Sequence variants of a nanobody against a TIGR02450 family Trp-rich protein

The target is a TIGR02450 family Trp-rich protein from Cyanobacteriota.

Target sequence: MAWRPARAWTSQRPVAGYRHFELITQGGRGPLRWVELAAVLAPSQRERVLWSELKDPSRWSSGWQSIPESDEDSSTQ

Starting nanobody, numbered sequentially along the chain: QLQLVESGGGLVQAGGSMRLSCAASRNVINILVGWHRQAPGKQRELVAKIILEYQTFADSVKGRFTISRDNTKNTVYLQMNSLKVEDTAVYYCAAYDADTGDDYWGQGTQVTVSS

Predicted structure:
């Protein structure tokens, strides 16, 4: 079955200080397909992410999850 | 389906404290839960929201309110300290399930802060 992006996402490393995101729109074609994610705790903070990046489990996990903190993630929200 | 029931509202003097409870009909750990309020003649506004261990607050309540969740009771709490007359409103619990795209709302509980 063809892959489709989930609505809820968790970044493995904080993005702009946030980990939890909701898909609000998507676009593009083929390898340039992307989603726009809004931080759940600050919806004005938006990030555009390629589908290829979302498929990388070292970068993103589907659903809202807890991620264990490391020394590099000191400013997580 | 998810049902939300607020409780804990009432009358309190300015400077006082009150805790609101939002009892959910199922586990809400992976669901965005928030408190909103609406004063007479005003638009409903976000007060606080929680997802997992993370939370955020409206500027008007930062430092005075806290939010927490007890997963064994499927309940989210809003602890309101240093209450002001301006905090007088009906407080609503809301939940958003990103998997279904559904919003859920409670019926509200009245908080009245007297001077």
């Amino acid at each position: 079955m063809a892959w489709r992006p989930a609505r809820a996402w968790t970044s493995q490393r904080p993005v702009a200080g946030y980990r939890h995101f909701e898909l609000i729109t998507q676009g593009g074609r083929g390898p340039l397909r992307w989603v726009e994610l809004a931080a759940v705790l600050a919806p004005s903070q938006r990030e555009r992410v390629l589908w290829s990046e979302l498929k990388d489990p070292s970068r993103w996990s589907s659903g809202w999850q807890s991620i264990p903190e490391s020394d590099e993630d000191s400013s997580t929200q | 389906q998810l049902q939300l029931v607020e409780s804990g509202g009432g009358l309190v003097q300015a400077g006082g404290s009150m805790r609101l409870s939002c009892a959910a009909s199922r586990n809400v750990i992976n669901i965005l839960v928030g408190w909103h309020r609406q004063a007479p003649g005003k638009q409903r506004e976000l007060v606080a929201k929680i997802i997992l261990e993370y939370q955020t607050f409206a500027d008007s309540v930062k430092g005075r309110f806290t939010i927490s969740r007890d997963n064994t009771k499927n309940t989210v709490y809003l602890q309101m300290n240093s209450l002001k007359v301006e905090d007088t409103a009906v407080y609503y619990c809301a939940a958003y399930d990103a998997d279904t795209g559904d919003d859920y709302w409670g019926q509200g509980t009245q908080v009245t802060v007297s001077s």

All structures here are modelled, and every effect on binding is a prediction rather than a measurement.

1. The starting nanobody serves as the first parent sequence. L52I changes a CDR2 leucine that rests against target H20, W64 and Q65. The variant's predicted affinity is higher than the parent's, and the mutation is carried forward. I52 keeps H20 and Q65 and exchanges W64 for S66, while binder E53 loses its hydrogen bond to S66 and lies near the like-charged target E69. The β-branched side chain may suit this loop better, although the contacts alone do not explain the gain.

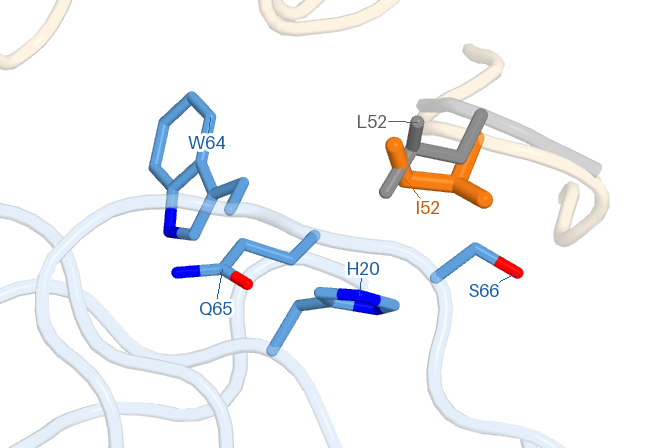
L52I with target H20, W64, Q65 and S66; the old side chain is gray, the new one orange and the target residues blue. Dashes in these pictures mark polar contacts in a single prediction; a bond that most other predictions lack is treated as absent in the text.

2. Y96R/T100H/G101L alters CDR3, where Y96 hydrogen-bonds to target R7 and E22 and lies against E22 and W64, and binder T100 and G101 make no lasting contact. With these mutations, the binder is expected to outbind the parent sequence, and all three are kept. R96 forms a salt bridge with E22, L101 meets R7, and H100 has no steady partner. The charge pair and the added packing are both plausible causes, but their effects cannot be separated.

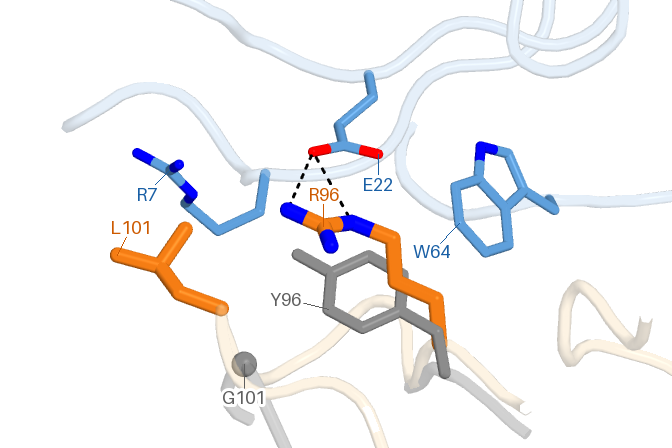
Y96R and G101L with target R7, E22 and W64.

3. K49F replaces a CDR2 lysine that hydrogen-bonds to the backbone of target V40 and lies along L41. For this variant, the interface is predicted to bind far worse, and K49 stays. No reliable binding arrangement emerges, so the contacts of F49 are unknown. A phenyl ring cannot donate the hydrogen bond and may be too bulky for a site occupied by a slender, flexible chain.

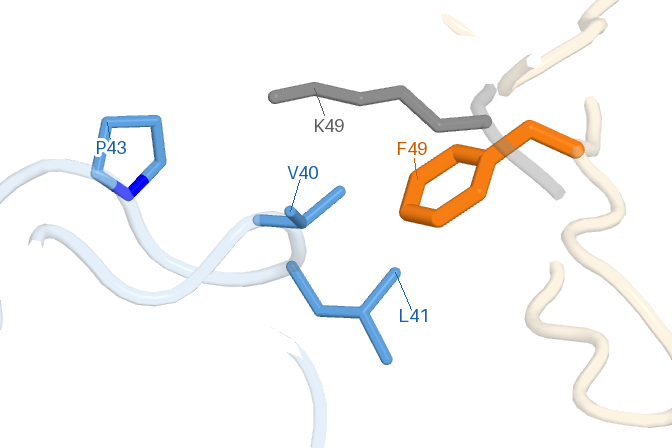
K49F with target V40, L41 and P43.

4. N30H/I52H changes N30 in CDR1, which only grazes target W64, and I52 in CDR2, which contacts target H20, Q65 and S66. Modelling indicates that the pair strengthens the interface, and this variant becomes the parent sequence. Both histidines hydrogen-bond to the W64 backbone, and H52 retains the isoleucine's partners, although binder R96 loses some packing against target E22. The new backbone bonds probably help, but neither mutation is tested alone.

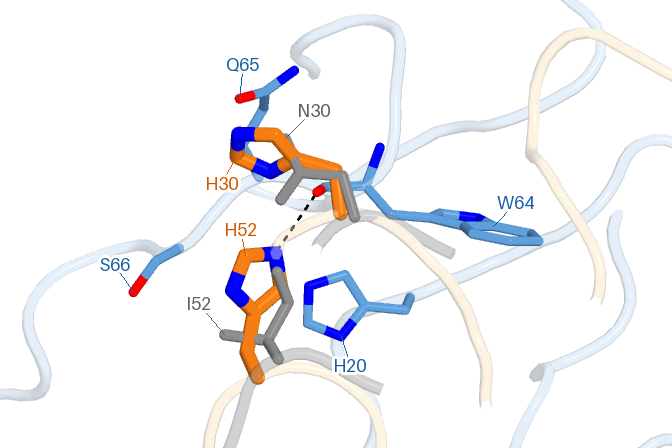
N30H and I52H with target H20, W64, Q65 and S66.

5. A98I enlarges a CDR3 alanine that sits against target W64. Computed affinity is lower than that of the parent sequence, so A98 is retained. I98 touches target A8 as well as W64, and binder R96 regains its packing against target E22. The added contacts bring no net benefit, which suggests that a bulky, branched side chain fits this space awkwardly.

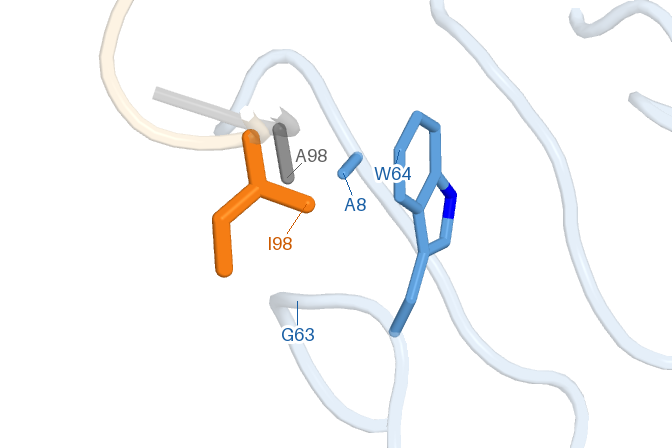
A98I with target A8, G63 and W64.

6. L32W/I51V changes two hydrophobic residues: L32 in CDR1 contacts target V40 and W64, and I51 in CDR2 contacts target H20, L41 and W64. A binder carrying both is expected to fall far short of the parent sequence, and neither is kept. The new side chains retain those partners, V51 adds V40, and binder K49 and E53 also gain contacts. Lost contact therefore does not explain the result; the large indole may distort the hydrophobic patch, though the valine could also contribute.

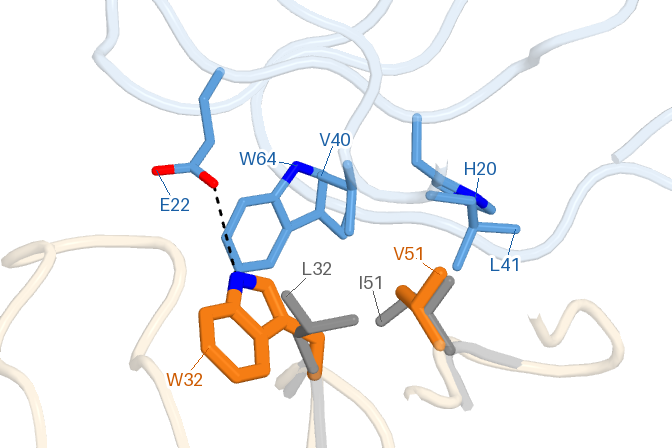
L32W and I51V with target H20, E22, V40, L41 and W64.

7. Y54G removes a CDR2 tyrosine that hydrogen-bonds to target R19 and lies among R19, H20, E69, T76 and Q77. The modelled interface binds worse, and the parent sequence stands. G54 makes only glancing contact with target L41. The likely cost is the loss of a ring and hydroxyl that span several segments of the target.

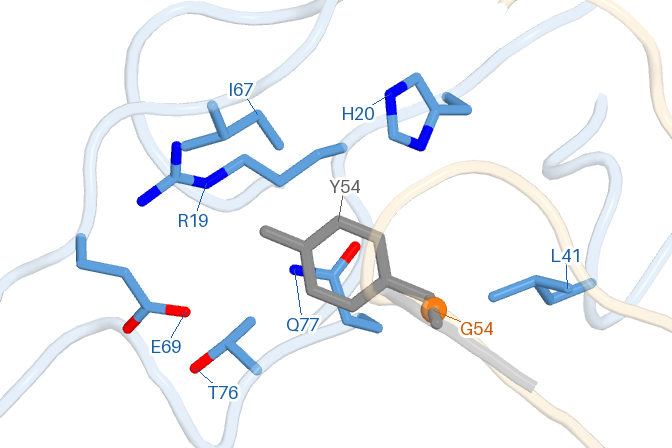
Y54G with target R19, H20, L41, E69, T76 and Q77.

8. L32V shortens the CDR1 leucine that meets target V40 and W64. The model predicts a weaker interface, so L32 remains. V32 touches the same residues, and binder K49 gains contact with target L41. With its partners unchanged, the shorter, β-branched valine presumably fills the space between them less snugly.

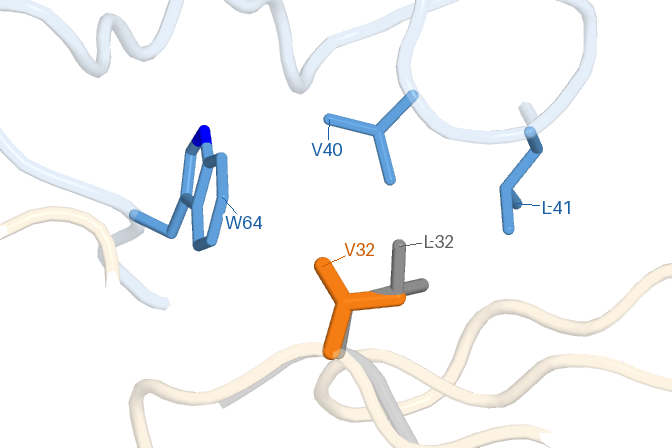
L32V with target V40, L41 and W64.

9. H30V/Y54S replaces the CDR1 histidine bonded to the backbone of target W64 and the CDR2 tyrosine that engages target R19, H20, E69, T76 and Q77. Predicted affinity is lower than the parent's, and the variant is set aside. V30 has no persistent contact, and S54 only brushes target L41 and I67. Either loss could matter: the valine side chain cannot hydrogen-bond, and serine offers a hydroxyl without tyrosine's reach.

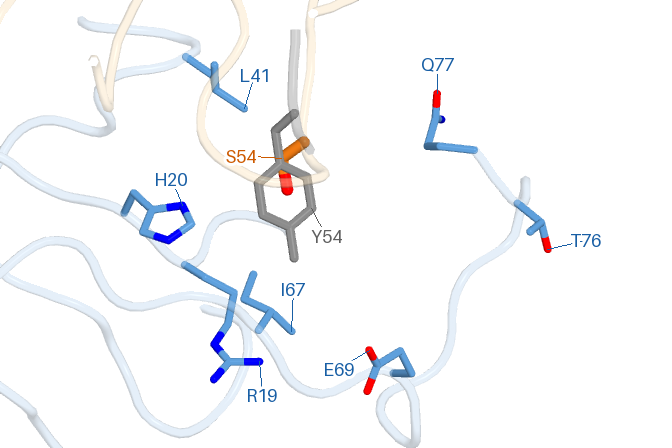
Y54S with target R19, H20, L41, I67, E69, T76 and Q77.

10. Y54L puts an aliphatic side chain in place of the same tyrosine, with its bond to target R19 and its broad packing. With this mutation, the binder is expected to underperform the parent sequence, which is retained. L54 makes only marginal contact with target H20, L41 and I67, while binder H52 leaves H20 and bonds to the backbone of target Q65 and S66. Hydrophobicity alone appears insufficient at position 54.

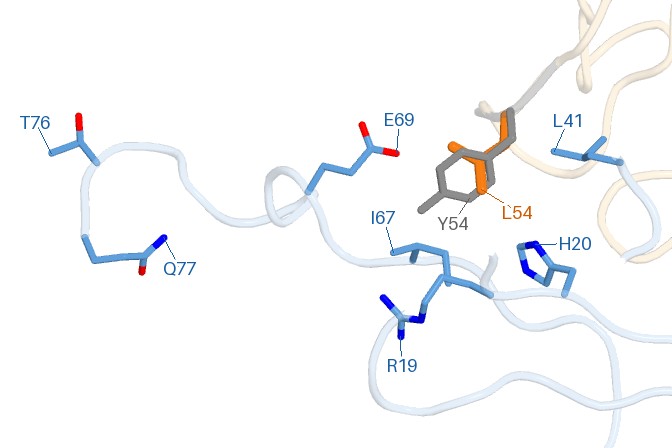
Y54L with target R19, H20, L41, I67, E69, T76 and Q77.

11. H52G/E53G removes two CDR2 side chains. H52 contacts target H20, Q65 and S66 and bonds to the W64 backbone, while E53 lies near the like-charged target E69. This interface is predicted to bind far worse, and the mutations are dropped. G52 scarcely reaches H20 and S66, and G53 has no stable partner. Any relief of charge repulsion is probably outweighed by the lost histidine contacts and a more flexible loop.

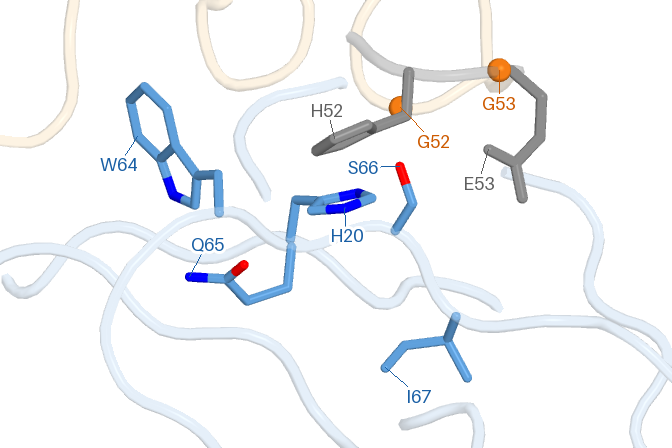
H52G and E53G with target H20, W64, Q65, S66 and I67.

12. I51L/E53D/R96S spans CDR2 and CDR3. I51 contacts target H20, L41 and W64, E53 sits near target E69, and R96 pairs with target E22 while resting on W64. Modelling indicates a greatly weakened interface, and the parent sequence is unchanged. L51 loses L41, D53 makes no steady contact, and S96 keeps W64 without the salt bridge. Binder H52 and Y54 pick up W64 and L41, respectively. The missing charge pair is a plausible cause, but it is not isolated from the other changes.

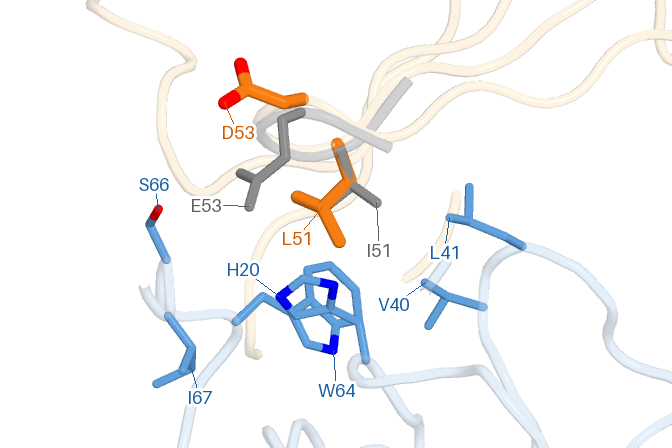
I51L and E53D with target H20, V40, L41, W64, S66 and I67.

13. Y54W enlarges the CDR2 aromatic residue that bonds to target R19 and also contacts H20, E69, T76 and Q77. Computed affinity is far lower than that of the parent sequence, so Y54 stays. W54 keeps only its packing against R19 and H20, while binder H52 gains a bond to the backbone of target S66. The indole lacks the hydroxyl and seems to have the wrong shape for the tyrosine's site.

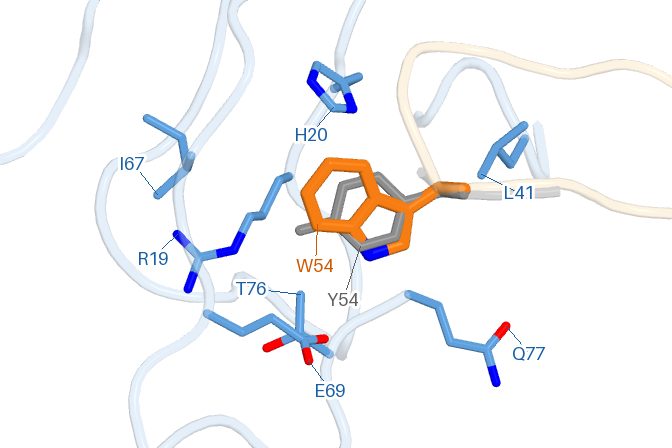
Y54W with target R19, H20, E69, T76 and Q77.

14. H52P replaces the CDR2 histidine that lies against target H20, Q65 and S66 and bonds to the W64 backbone. With proline here, the binder is expected to bind far less well than the parent sequence, and H52 is kept. P52 holds Q65 and S66 but loses H20 and the hydrogen bond, and extra packing by binder K49, I51 and Y54 does not compensate. Proline's constrained backbone may also reshape the loop.

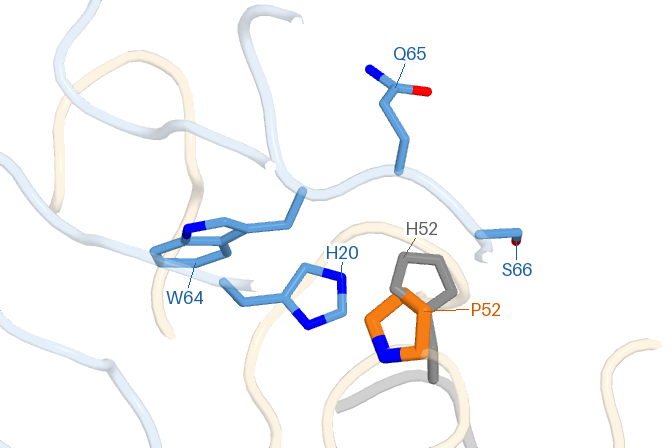
H52P with target H20, W64, Q65 and S66.

15. I31E introduces a charge at a CDR1 position with no consistent target contact. The modelled interface binds better, and the variant becomes the parent sequence. E31 only skims target W64, and binder K49 gains contact with target L41. These small changes do not clearly explain the result; a polar residue may simply suit the edge of the interface better than isoleucine.

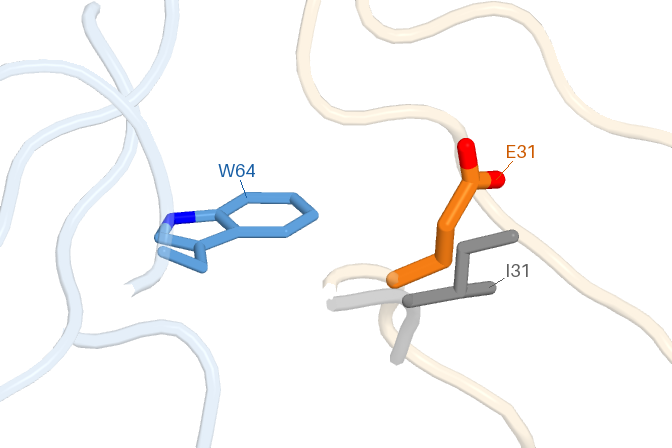
I31E with target W64.

16. D99N neutralizes a CDR3 aspartate in faint contact with target R7. The model leaves the strength of the interface about the same, and the mutation is not adopted. N99 touches R7 just as lightly, which suggests that the negative charge contributes little here.

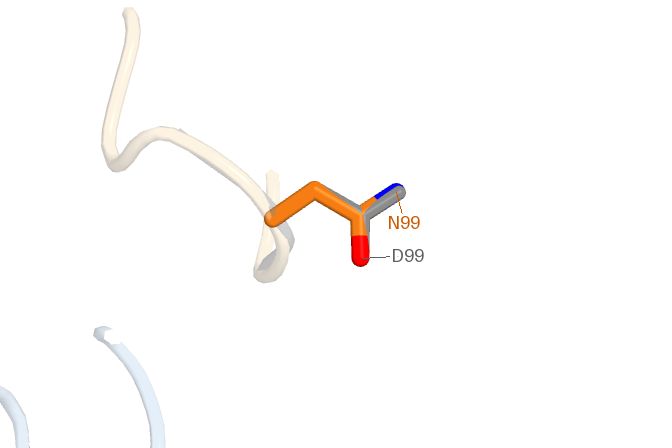
D99N, with no target residue near enough to be drawn.

17. T56R/R96M/D97K changes T56 in CDR2, which contacts target L41, and two CDR3 residues: R96, which pairs with target E22 and rests on W64, and D97, which grazes W64. Predicted affinity is far lower than the parent's, and the variant is discarded. R56 keeps L41 and adds hydrogen bonds to target Y18 and Q77, M96 retains only W64, and K97 remains peripheral. As in variant 12, loss of the salt bridge accompanies a large decline, although the other mutations may share responsibility.

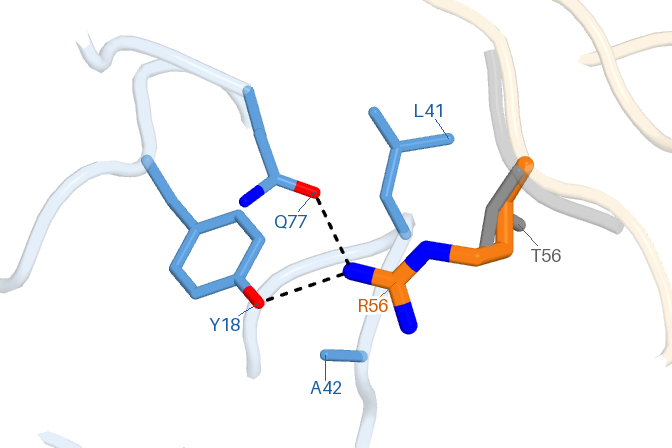
T56R with target Y18, L41, A42 and Q77.

The best design overall is variant 15, which carries N30H/I31E/L52H/Y96R/T100H/G101L relative to the starting nanobody. It is predicted to bind far better than the start, and its interface is modelled with confidence.

Final sequence: QLQLVESGGGLVQAGGSMRLSCAASRNVIHELVGWHRQAPGKQRELVAKIIHEYQTFADSVKGRFTISRDNTKNTVYLQMNSLKVEDTAVYYCAARDADHLDDYWGQGTQVTVSS

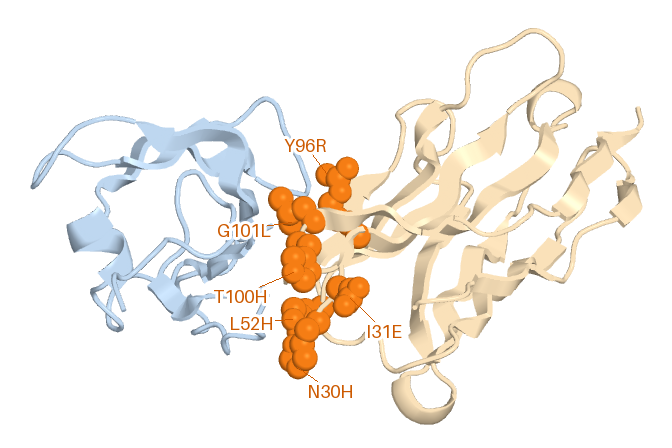
The final complex, with the target in pale blue, the binder in pale orange and the side chains that differ from the start as orange spheres.

The predictions favor a binder that surrounds target V40, L41 and W64 with closely fitted hydrophobic side chains: leucine at 32, isoleucine at 51 and a small alanine at 98. Around this patch they favor side chains that hydrogen-bond to the target backbone, with binder K49 reaching V40 and binder H30 and H52 reaching W64. Tyrosine is preferred at 54, where it spans target R19, H20, E69, T76 and Q77 as none of glycine, serine, leucine or tryptophan does. In CDR3, the favored design places arginine at 96 opposite target E22 and leucine at 101 against target R7, E22 and W64. Support for positions 30, 51, 96 and 101 comes only from combined mutations. At the periphery, glutamate is preferred to isoleucine at 31, and 99 accepts aspartate or asparagine.

The predictions argue against an aromatic residue at 49, resizing L32, adding bulk at 98, placing glycine or proline at 52, and giving up the charge pair with target E22. Several variants gain contacts yet lose predicted affinity, so fit and polar complementarity appear to matter more to this target than added contact alone.